# Designing a minibinder against a bacterial HicA family toxin

The target is a type II toxin-antitoxin system HicA family toxin.

Target sequence: MNQKTYNDVISGKSDNNINFSDFCNLIVDLGFSFKGQKGSHKSYYHNGINERMTVQNANSKAKGYQVRQLRNIINKHSL

Starting binder: MSLLEEAKEIYKEIAQKVLDFFKDYKENGEDTEKLKKEADDLLDDLESSQERIYKILEKLTDKKEQAEVEDFMYQVDDYMSQVFDIENLLN

Structure prediction before any mutation:
């Protein structure tokens, strides 16, 4: 697991500055499965906790609201 | 029209299209070729609506308005995932 990216998501201090590829890798490391891509959107599903993430590259970074979404999922399910 | 009201209207429009599609899928699920076309067109509309709402979110400065529009973003993203799942089931 990329511990730096995990810590950056959890801290809430870097929400507009998370590299998109690192963000997607973290999603998979947390147990989400990649479901596919439609246009610019990548879809992920976590069967164990029944959570979904649909994410899009924004100039090589994750969108801030989606970083907050992932942080909320981590906190809710103690990932 | 305020930025928040604009975002609400975009969300209301796309949410209704999604609900109409869910009803059509439930009632007419055997017409898989028609439903695949509907799902594909709806996914294009969802992506367009998502980008329009996101541009509004980027312009907002009020914390309460940002949170409300973020909720619209979460729901639109979730709708995209659900419609994508249905399209895959139809293939």
């Amino acid at each position: 697991m990329n511990q730096k990216t995990y810590n950056d998501v959890i801290s809430g201090k870097s929400d507009n500055n998370i590299n998109f590829s690192d963000f997607c890798n973290l999603i998979v490391d947390l147990g989400f499965s990649f479901k596919g891509q439609k246009g610019s959107h990548k879809s992920y599903y976590h069967n164990g906790i029944n959570e979904r993430m649909t994410v899009q590259n924004a100039n090589s970074k994750a969108k801030g609201y989606q970083v907050r979404q992932l942080r909320n999922i981590i906190n809710k399910h103690s990932l | 029209m305020s930025l928040l009201e604009e975002a609400k209207e975009i969300y209301k429009e796309i949410a209704q299209k999604v609900l109409d599609f869910f009803k059509d899928y439930k009632e007419n699920g055997e017409d898989t070729e028609k439903l695949k076309k509907e799902a594909d067109d709806l996914l294009d509309d969802l992506e367009s609506s998502q980008e329009r709402i996101y541009k509004i979110l980027e312009k907002l400065t009020d914390k309460k308005e940002q949170a409300e529009v973020e909720d619209f973003m979460y729901q639109v993203d979730d709708y995209m995932s659900q419609v994508f799942d249905i399209e895959n089931l139809l293939n």

Every structure and binding effect here is a computer prediction, not a measurement.

## Mutant 1: L43->M/D78->E

In this binder, L43->M/D78->E is predicted to leave binding about the same. On helix 2, methionine rests against the target's K38 as leucine did. On helix 3, the longer glutamate turns a marginal contact with the target's R52 into a salt bridge, with no evident net benefit. The starting design remains the incumbent, the best so far.

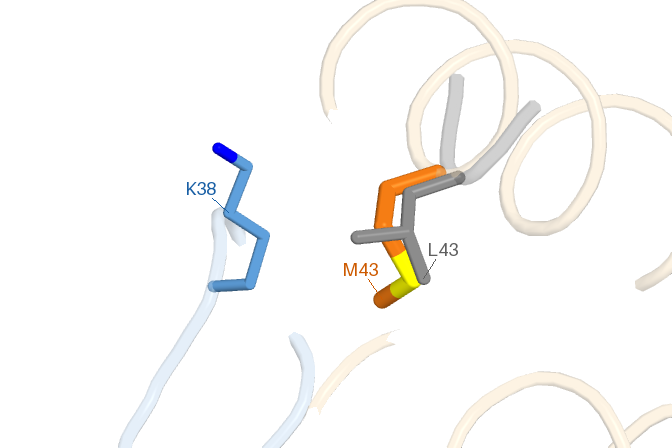
L43->M beside the target's K38, with the old side chain gray, the new one orange and target residues blue. Here and below, any dashes link polar atoms that lie close in one sampled model; the text goes by what most predictions agree on, which may be fewer bonds.

## Mutant 2: Q50->S/E70->V/D77->R

With Q50->S/E70->V/D77->R, predicted binding falls far below the incumbent's, and the binder cannot be placed reliably. All three original residues touch the target's Y65. Q50 also hydrogen-bonds to its K63, E70 pairs with its R68, and D77 hydrogen-bonds to its T54 and Q66. Disturbing this polar network is a plausible cause, though no single substitution can be blamed.

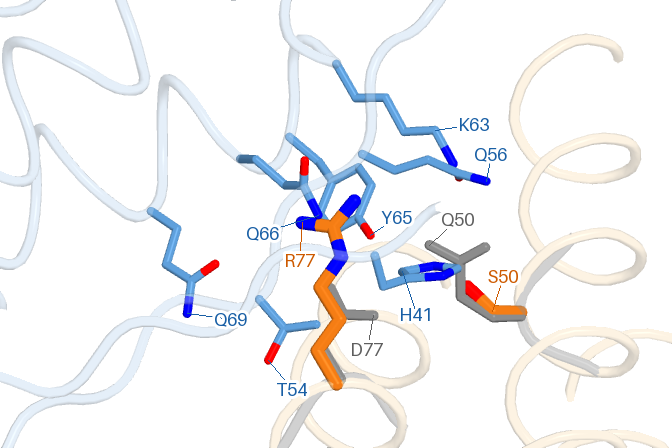
D77->R and Q50->S laid onto the earlier pose, near the target's T54, K63, Y65 and Q66.

## Mutant 3: E51->Q/F84->Y/D85->E

If E51->Q/F84->Y/D85->E is made, binding is likely to be much poorer. The binder docks differently: residue 84 leaves the target's G36 and K38 for its D15, G64, Y65 and R68. Residue 85 loses its salt bridges to the target's K35 and R52, and residue 51 its faint touch on Q56. Even conservative substitutions can together upset a pose.

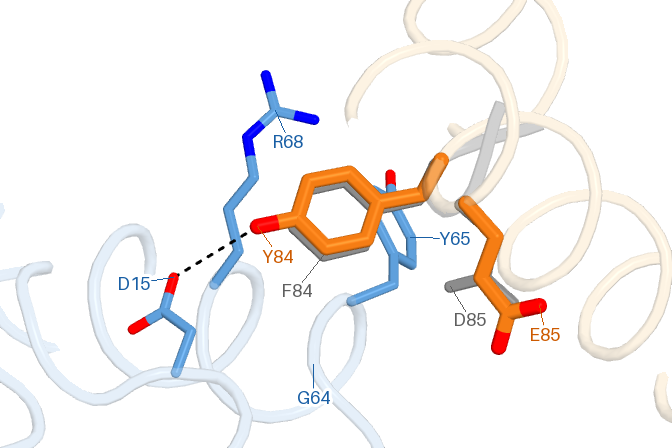
F84->Y and D85->E, with the old binder laid onto the new pose, and the target's D15, G64, Y65 and R68.

## Mutant 4: Y54->E

Y54->E reduces predicted binding. The helix 2 tyrosine lies against the target's K63 and Y65. Glutamate gains a salt bridge to K63 but gives up Y65, and the binder's L57 also loses touch with that ring. In this setting, the charge pair apparently fails to repay the lost packing.

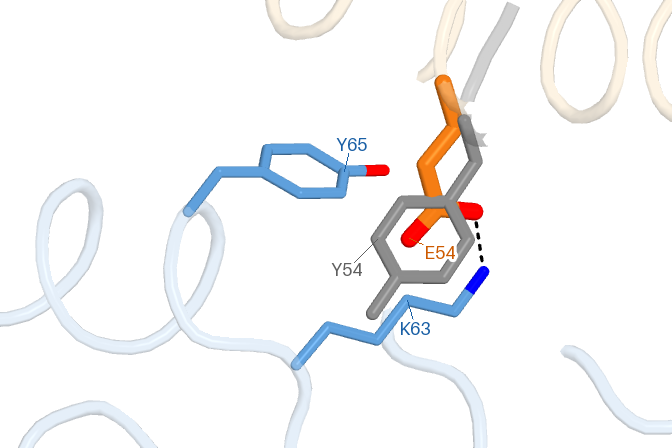
Y54->E with the target's K63 and Y65.

## Mutant 5: Y54->F/L57->I/Y74->V

With Y54->F/L57->I/Y74->V, predicted binding is flat against the incumbent. F54 keeps the packing on the target's K63 and Y65, suggesting that the hydroxyl is dispensable. I57 loses Y65, while V74 still touches the target's Y65 and Q69 but cannot hydrogen-bond to the Y65 backbone. A new salt bridge from the binder's D44 to the target's K38 may offset these losses. The incumbent stays.

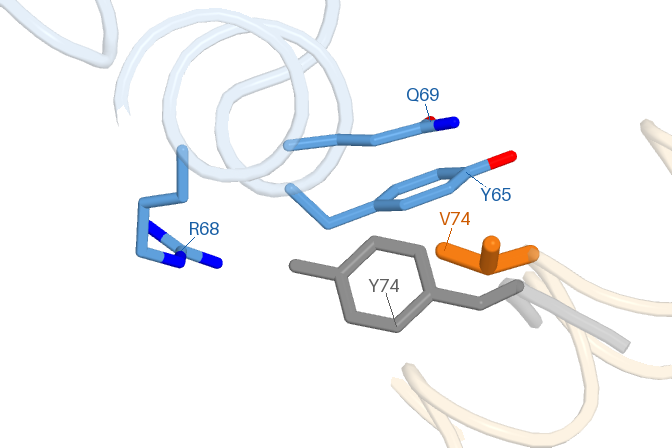
Y74->V with the target's Y65, R68 and Q69.

## Mutant 6: D40->Y/D44->E

If D40->Y/D44->E is made, expect much poorer binding. On helix 2, D40 forms a salt bridge with the target's K38, and D44 grazes it. The mutant adopts another pose in which neither replacement holds a contact, perhaps because tyrosine cannot supply the charge pairing.

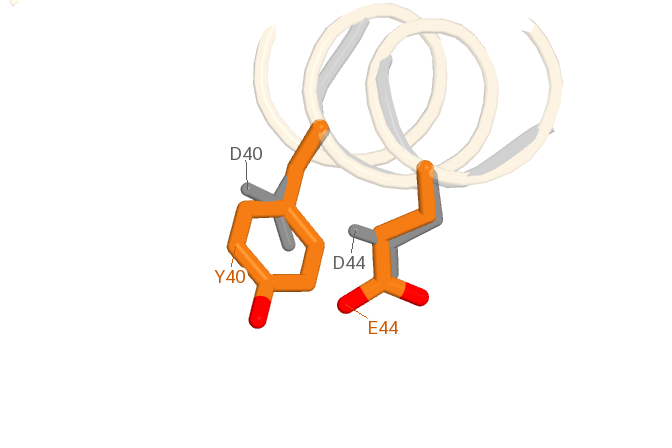
D40->Y and D44->E, with the old binder laid onto the new pose and no target residue near enough to draw.

## Mutant 7: L43->S

In this binder, L43->S boosts predicted binding. Serine still touches the target's K38, and the binder's S81 gains a hydrogen bond to the target's K35. Leucine and methionine perform alike here, so a smaller, polar side chain may suit the lysine better, though the contacts do not establish why. This mutant becomes the incumbent.

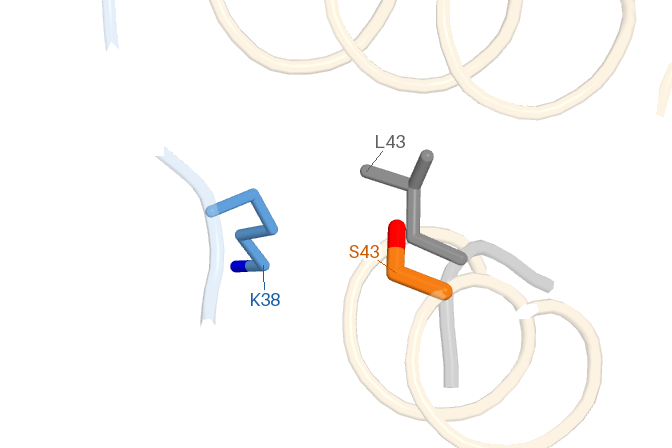
L43->S beside the target's K38.

## Mutant 8: D44->K/Y74->A/F84->I

D44->K/Y74->A/F84->I sends predicted binding far below the incumbent's. A74 loses the target's Y65 and only brushes Q69. F84 covers the target's K35, G36, K38 and S43, whereas isoleucine keeps only G36 and K38. Residue 44 makes no stable contact either way, but lysine adds positive charge near the target's K38. Any of these could contribute.

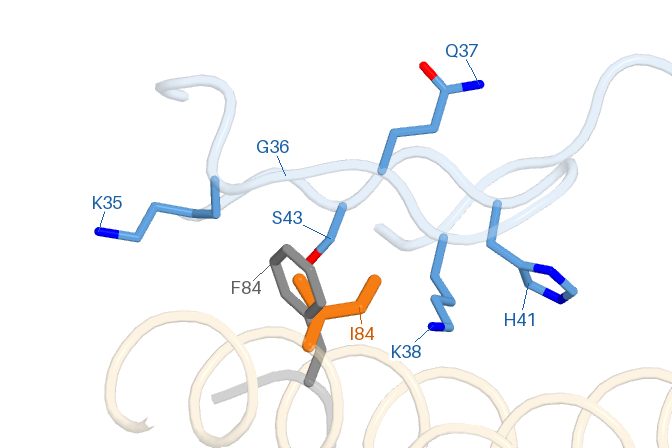
F84->I with the target's K35, G36, K38 and S43.

## Mutant 9: S43->E/M73->T/Y74->F

If S43->E/M73->T/Y74->F is made, binding is likely to be far weaker. The pose changes, with E43 pairing with the target's R68 rather than touching K38. Residues 73 and 74 both leave the target's Y65: T73 finds no lasting partner, and F74 lands on K38, H41 and T54. A loosened hold on Y65 may underlie the shift.

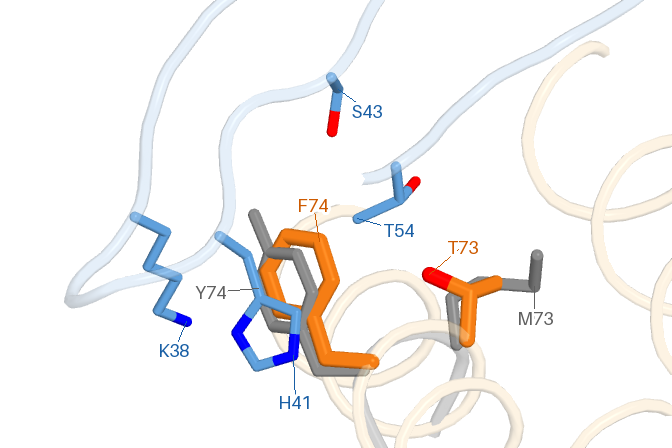
Y74->F and M73->T, with the old binder laid onto the new pose, and the target's K38, H41, S43 and T54.

## Mutant 10: Y54->E

In the binder carrying S43, Y54->E reduces predicted binding. Glutamate again trades packing on the target's Y65 for a salt bridge to K63. The binder's Q50 and E51 also lose their bonds to K63, so the new pairing may merely displace existing ones.

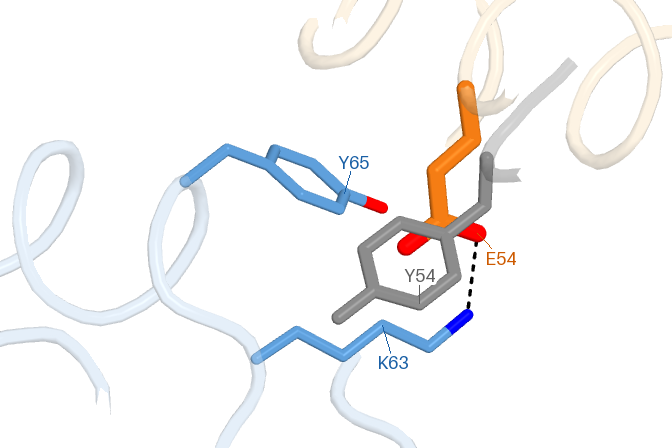
Y54->E beside the target's K63 and Y65.

## Mutant 11: D78->W

With D78->W, predicted binding is level with the incumbent's. Aspartate hardly reaches the target's R52, while tryptophan lies against both its E51 and R52. The extra contact brings no clear gain, suggesting a tolerant, peripheral position, and the substitution is not kept.

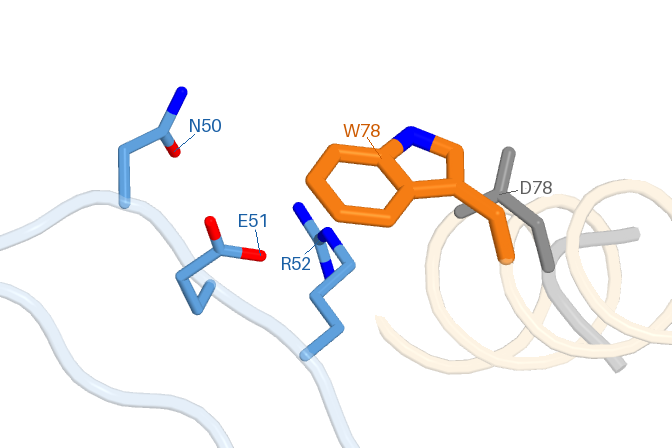
D78->W with the target's N50, E51 and R52.

## Mutant 12: S81->V

If S81->V is made, binding is expected to be poorer. This helix 3 serine hydrogen-bonds to the target's K35 and R52, whereas valine packs against R52 and T54. The binder's D85 also loses its salt bridge to K35. With aspartate at 85, valine seems to disrupt a polar cluster without adequately replacing it.

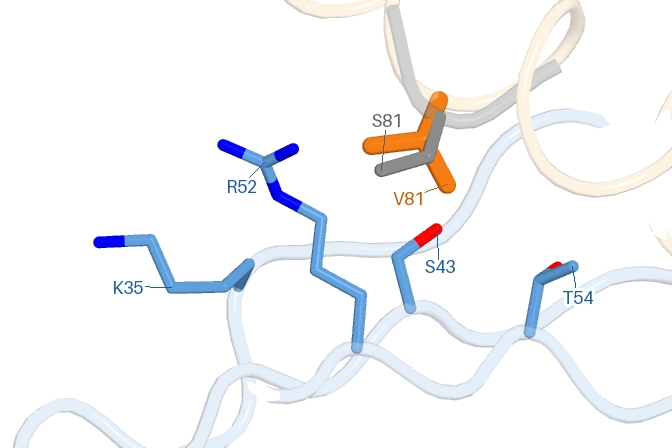
S81->V with the target's K35, S43, R52 and T54.

## Mutant 13: E47->A/Y54->R

E47->A/Y54->R sharply reduces predicted binding, leaving no trustworthy docked structure. Alanine removes the side chain that hydrogen-bonds to the target's S40 and leans on H41. Arginine replaces the ring against the target's K63 and Y65, and may repel the lysine. Their separate effects are unknown.

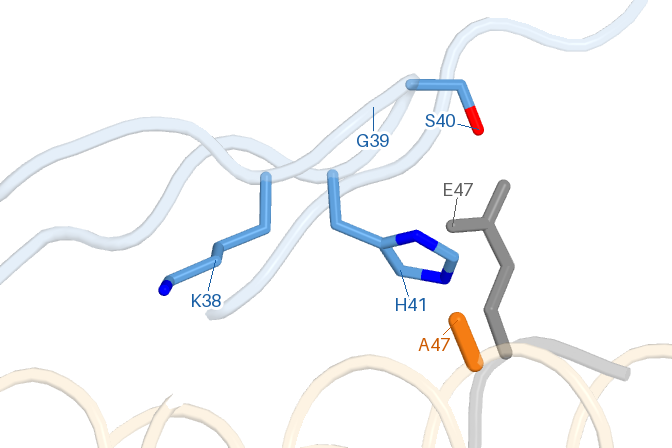
E47->A with the target's K38, S40 and H41.

## Mutant 14: E47->H

E47->H puts predicted binding below the incumbent's. Histidine keeps the packing on the target's H41 and hydrogen-bonds to it, but forfeits the bond to S40. Glutamate's negative charge may better suit this patch near the target's K38.

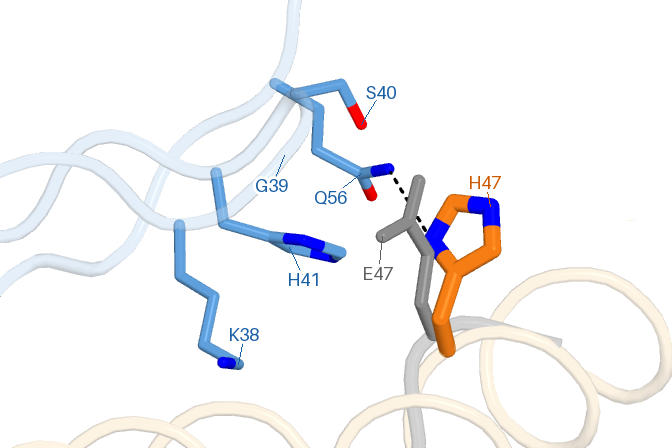
E47->H with the target's K38, S40 and H41.

## Mutant 15: S81->V/D85->M

If S81->V/D85->M is made, binding is likely to be better. Both helix 3 residues give up polar bonds to the target's K35 and R52. V81 now nestles against the target's S43, R52, M53 and T54, while M85 lies on its K35 and Y45. The binder's D78 picks up the salt bridge to R52.

Valine alone lowers predicted binding, so methionine makes the difference in this background, although it is never tested alone. The pair plausibly forms a nonpolar patch over the target's strands, where lysine and arginine offer hydrocarbon stems as well as charges. Both substitutions join the incumbent.

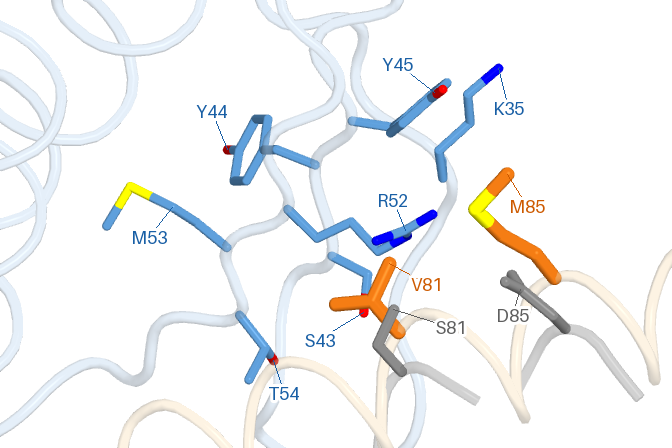
S81->V and D85->M with the target's K35, S43, Y45, R52, M53 and T54.

## Mutant 16: Y54->E/D77->G/D78->S

In this binder, Y54->E/D77->G/D78->S boosts predicted binding. This time E54 forms its salt bridge to the target's K63 while still touching Y65. G77 gives up aspartate's contacts with Y65 and just grazes the target's T54, and S78 loses the salt bridge to R52. The binder's Y74 moves from Y65 to a hydrogen bond with the target's E51.

The lost contacts make the gain hard to explain. Removing bulk and charge may let helix 3 settle differently, but no substitution is isolated in this background. All three are carried forward.

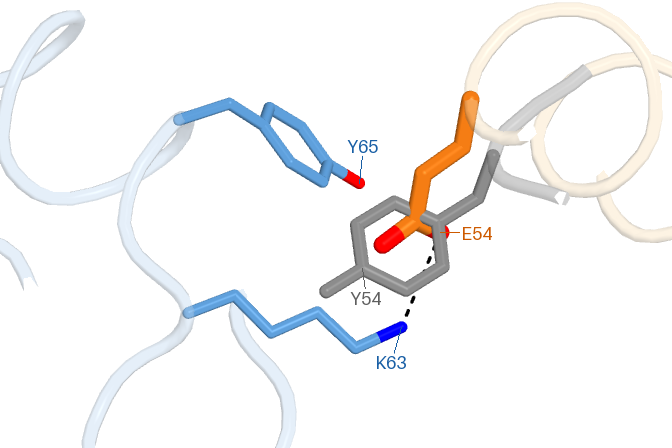
Y54->E with the target's K63 and Y65.

## Mutant 17: I56->L/F84->I

With I56->L/F84->I, predicted binding is about even with the incumbent's. Residue 56, on helix 2, has no stable target contact in either form. I84 retains the target's G36, Q37 and K38 but loses its K35 and S43. New hydrogen bonds from the binder's G77 and N88 may compensate. The incumbent stays.

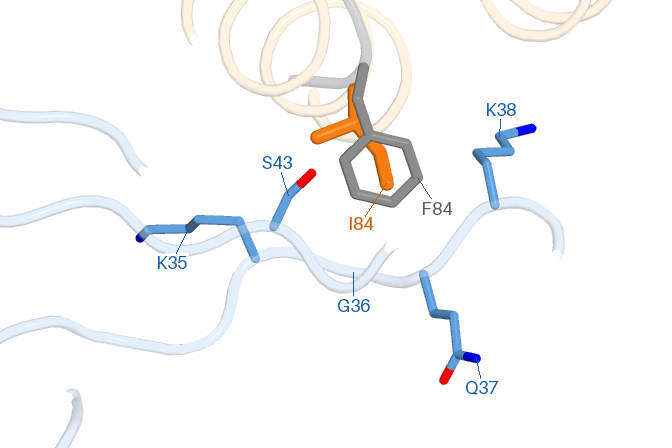
F84->I with the target's K35, G36, Q37, K38 and S43.

## Mutant 18: S43->L/V81->S/F84->L

If S43->L/V81->S/F84->L is made, binding is likely to be much poorer. L43 still touches the target's K38. S81 hydrogen-bonds to the target's S43 and R52 but loses M53 and T54, and L84 reaches only G36 and Q37. The binder's M85 also comes off K35 and Y45, which suggests that residues 81, 84 and 85 pack as a unit.

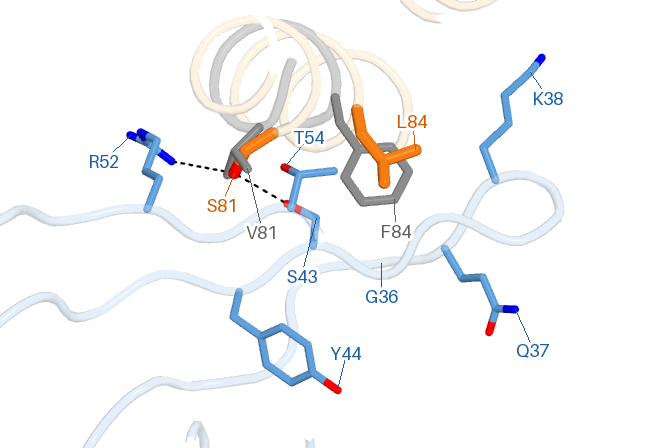
F84->L and V81->S with the target's G36, Q37, K38, S43, R52 and T54.

## Mutant 19: Q50->S

Q50->S reduces predicted binding. From helix 2, glutamine hydrogen-bonds to the target's Y65, while serine seems too short to do more than brush it. The binder's V81 and F84 also lose some packing, and the substitution is discarded.

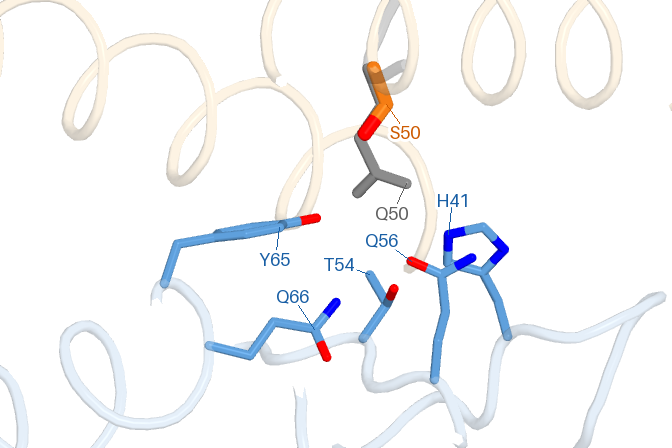
Q50->S with the target's H41, Q56, Y65 and Q66.

## The final design

The best design is mutant 16, carrying L43->S/Y54->E/D77->G/D78->S/S81->V/D85->M. It is predicted to bind far better than the start, with a confidently modelled interface.

Final binder: MSLLEEAKEIYKEIAQKVLDFFKDYKENGEDTEKLKKEADDLSDDLESSQERIEKILEKLTDKKEQAEVEDFMYQVGSYMVQVFMIENLLN

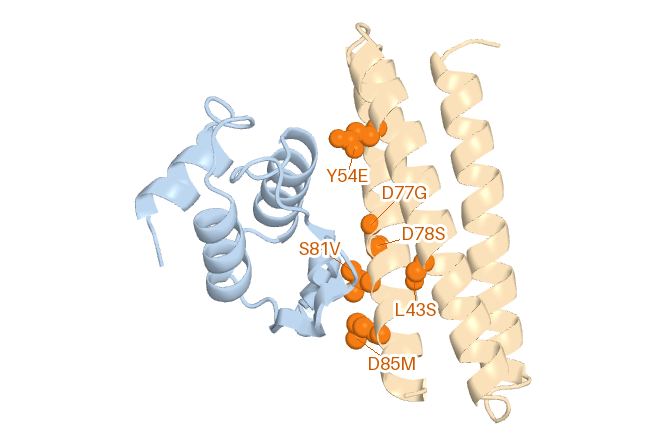
The final complex, with the target pale blue, the binder pale orange and the substituted side chains as orange spheres.

## What this target wants

The predictions favor a nonpolar patch on helix 3 over the target's strands. V81 and M85 work as a pair, F84 spans the target's K35 to K38, and M80 covers its H41 and T54. Isoleucine at 84 appears tolerable once that pair is present.

Around this patch, the models favor acidic partners for the target's basic residues: D40 and E87 for K38, E54 for K63, and E70 for R68. They also favor glutamate at 47 beside the target's H41, a small serine at 43, and glutamine at 50 reaching the target's Y65, with M73 packed against that ring. E54 appears in an improved design only alongside G77 and S78, with V81 and M85 already in place.

The predictions argue against shortening Q50, placing histidine at 47, using V81 beside D85, or removing several contacts with the target's Y65 without compensation. Every mutant adding lysine or arginine fares badly, though always with other substitutions. An extra salt bridge or a larger contact surface does not by itself promise better predicted binding.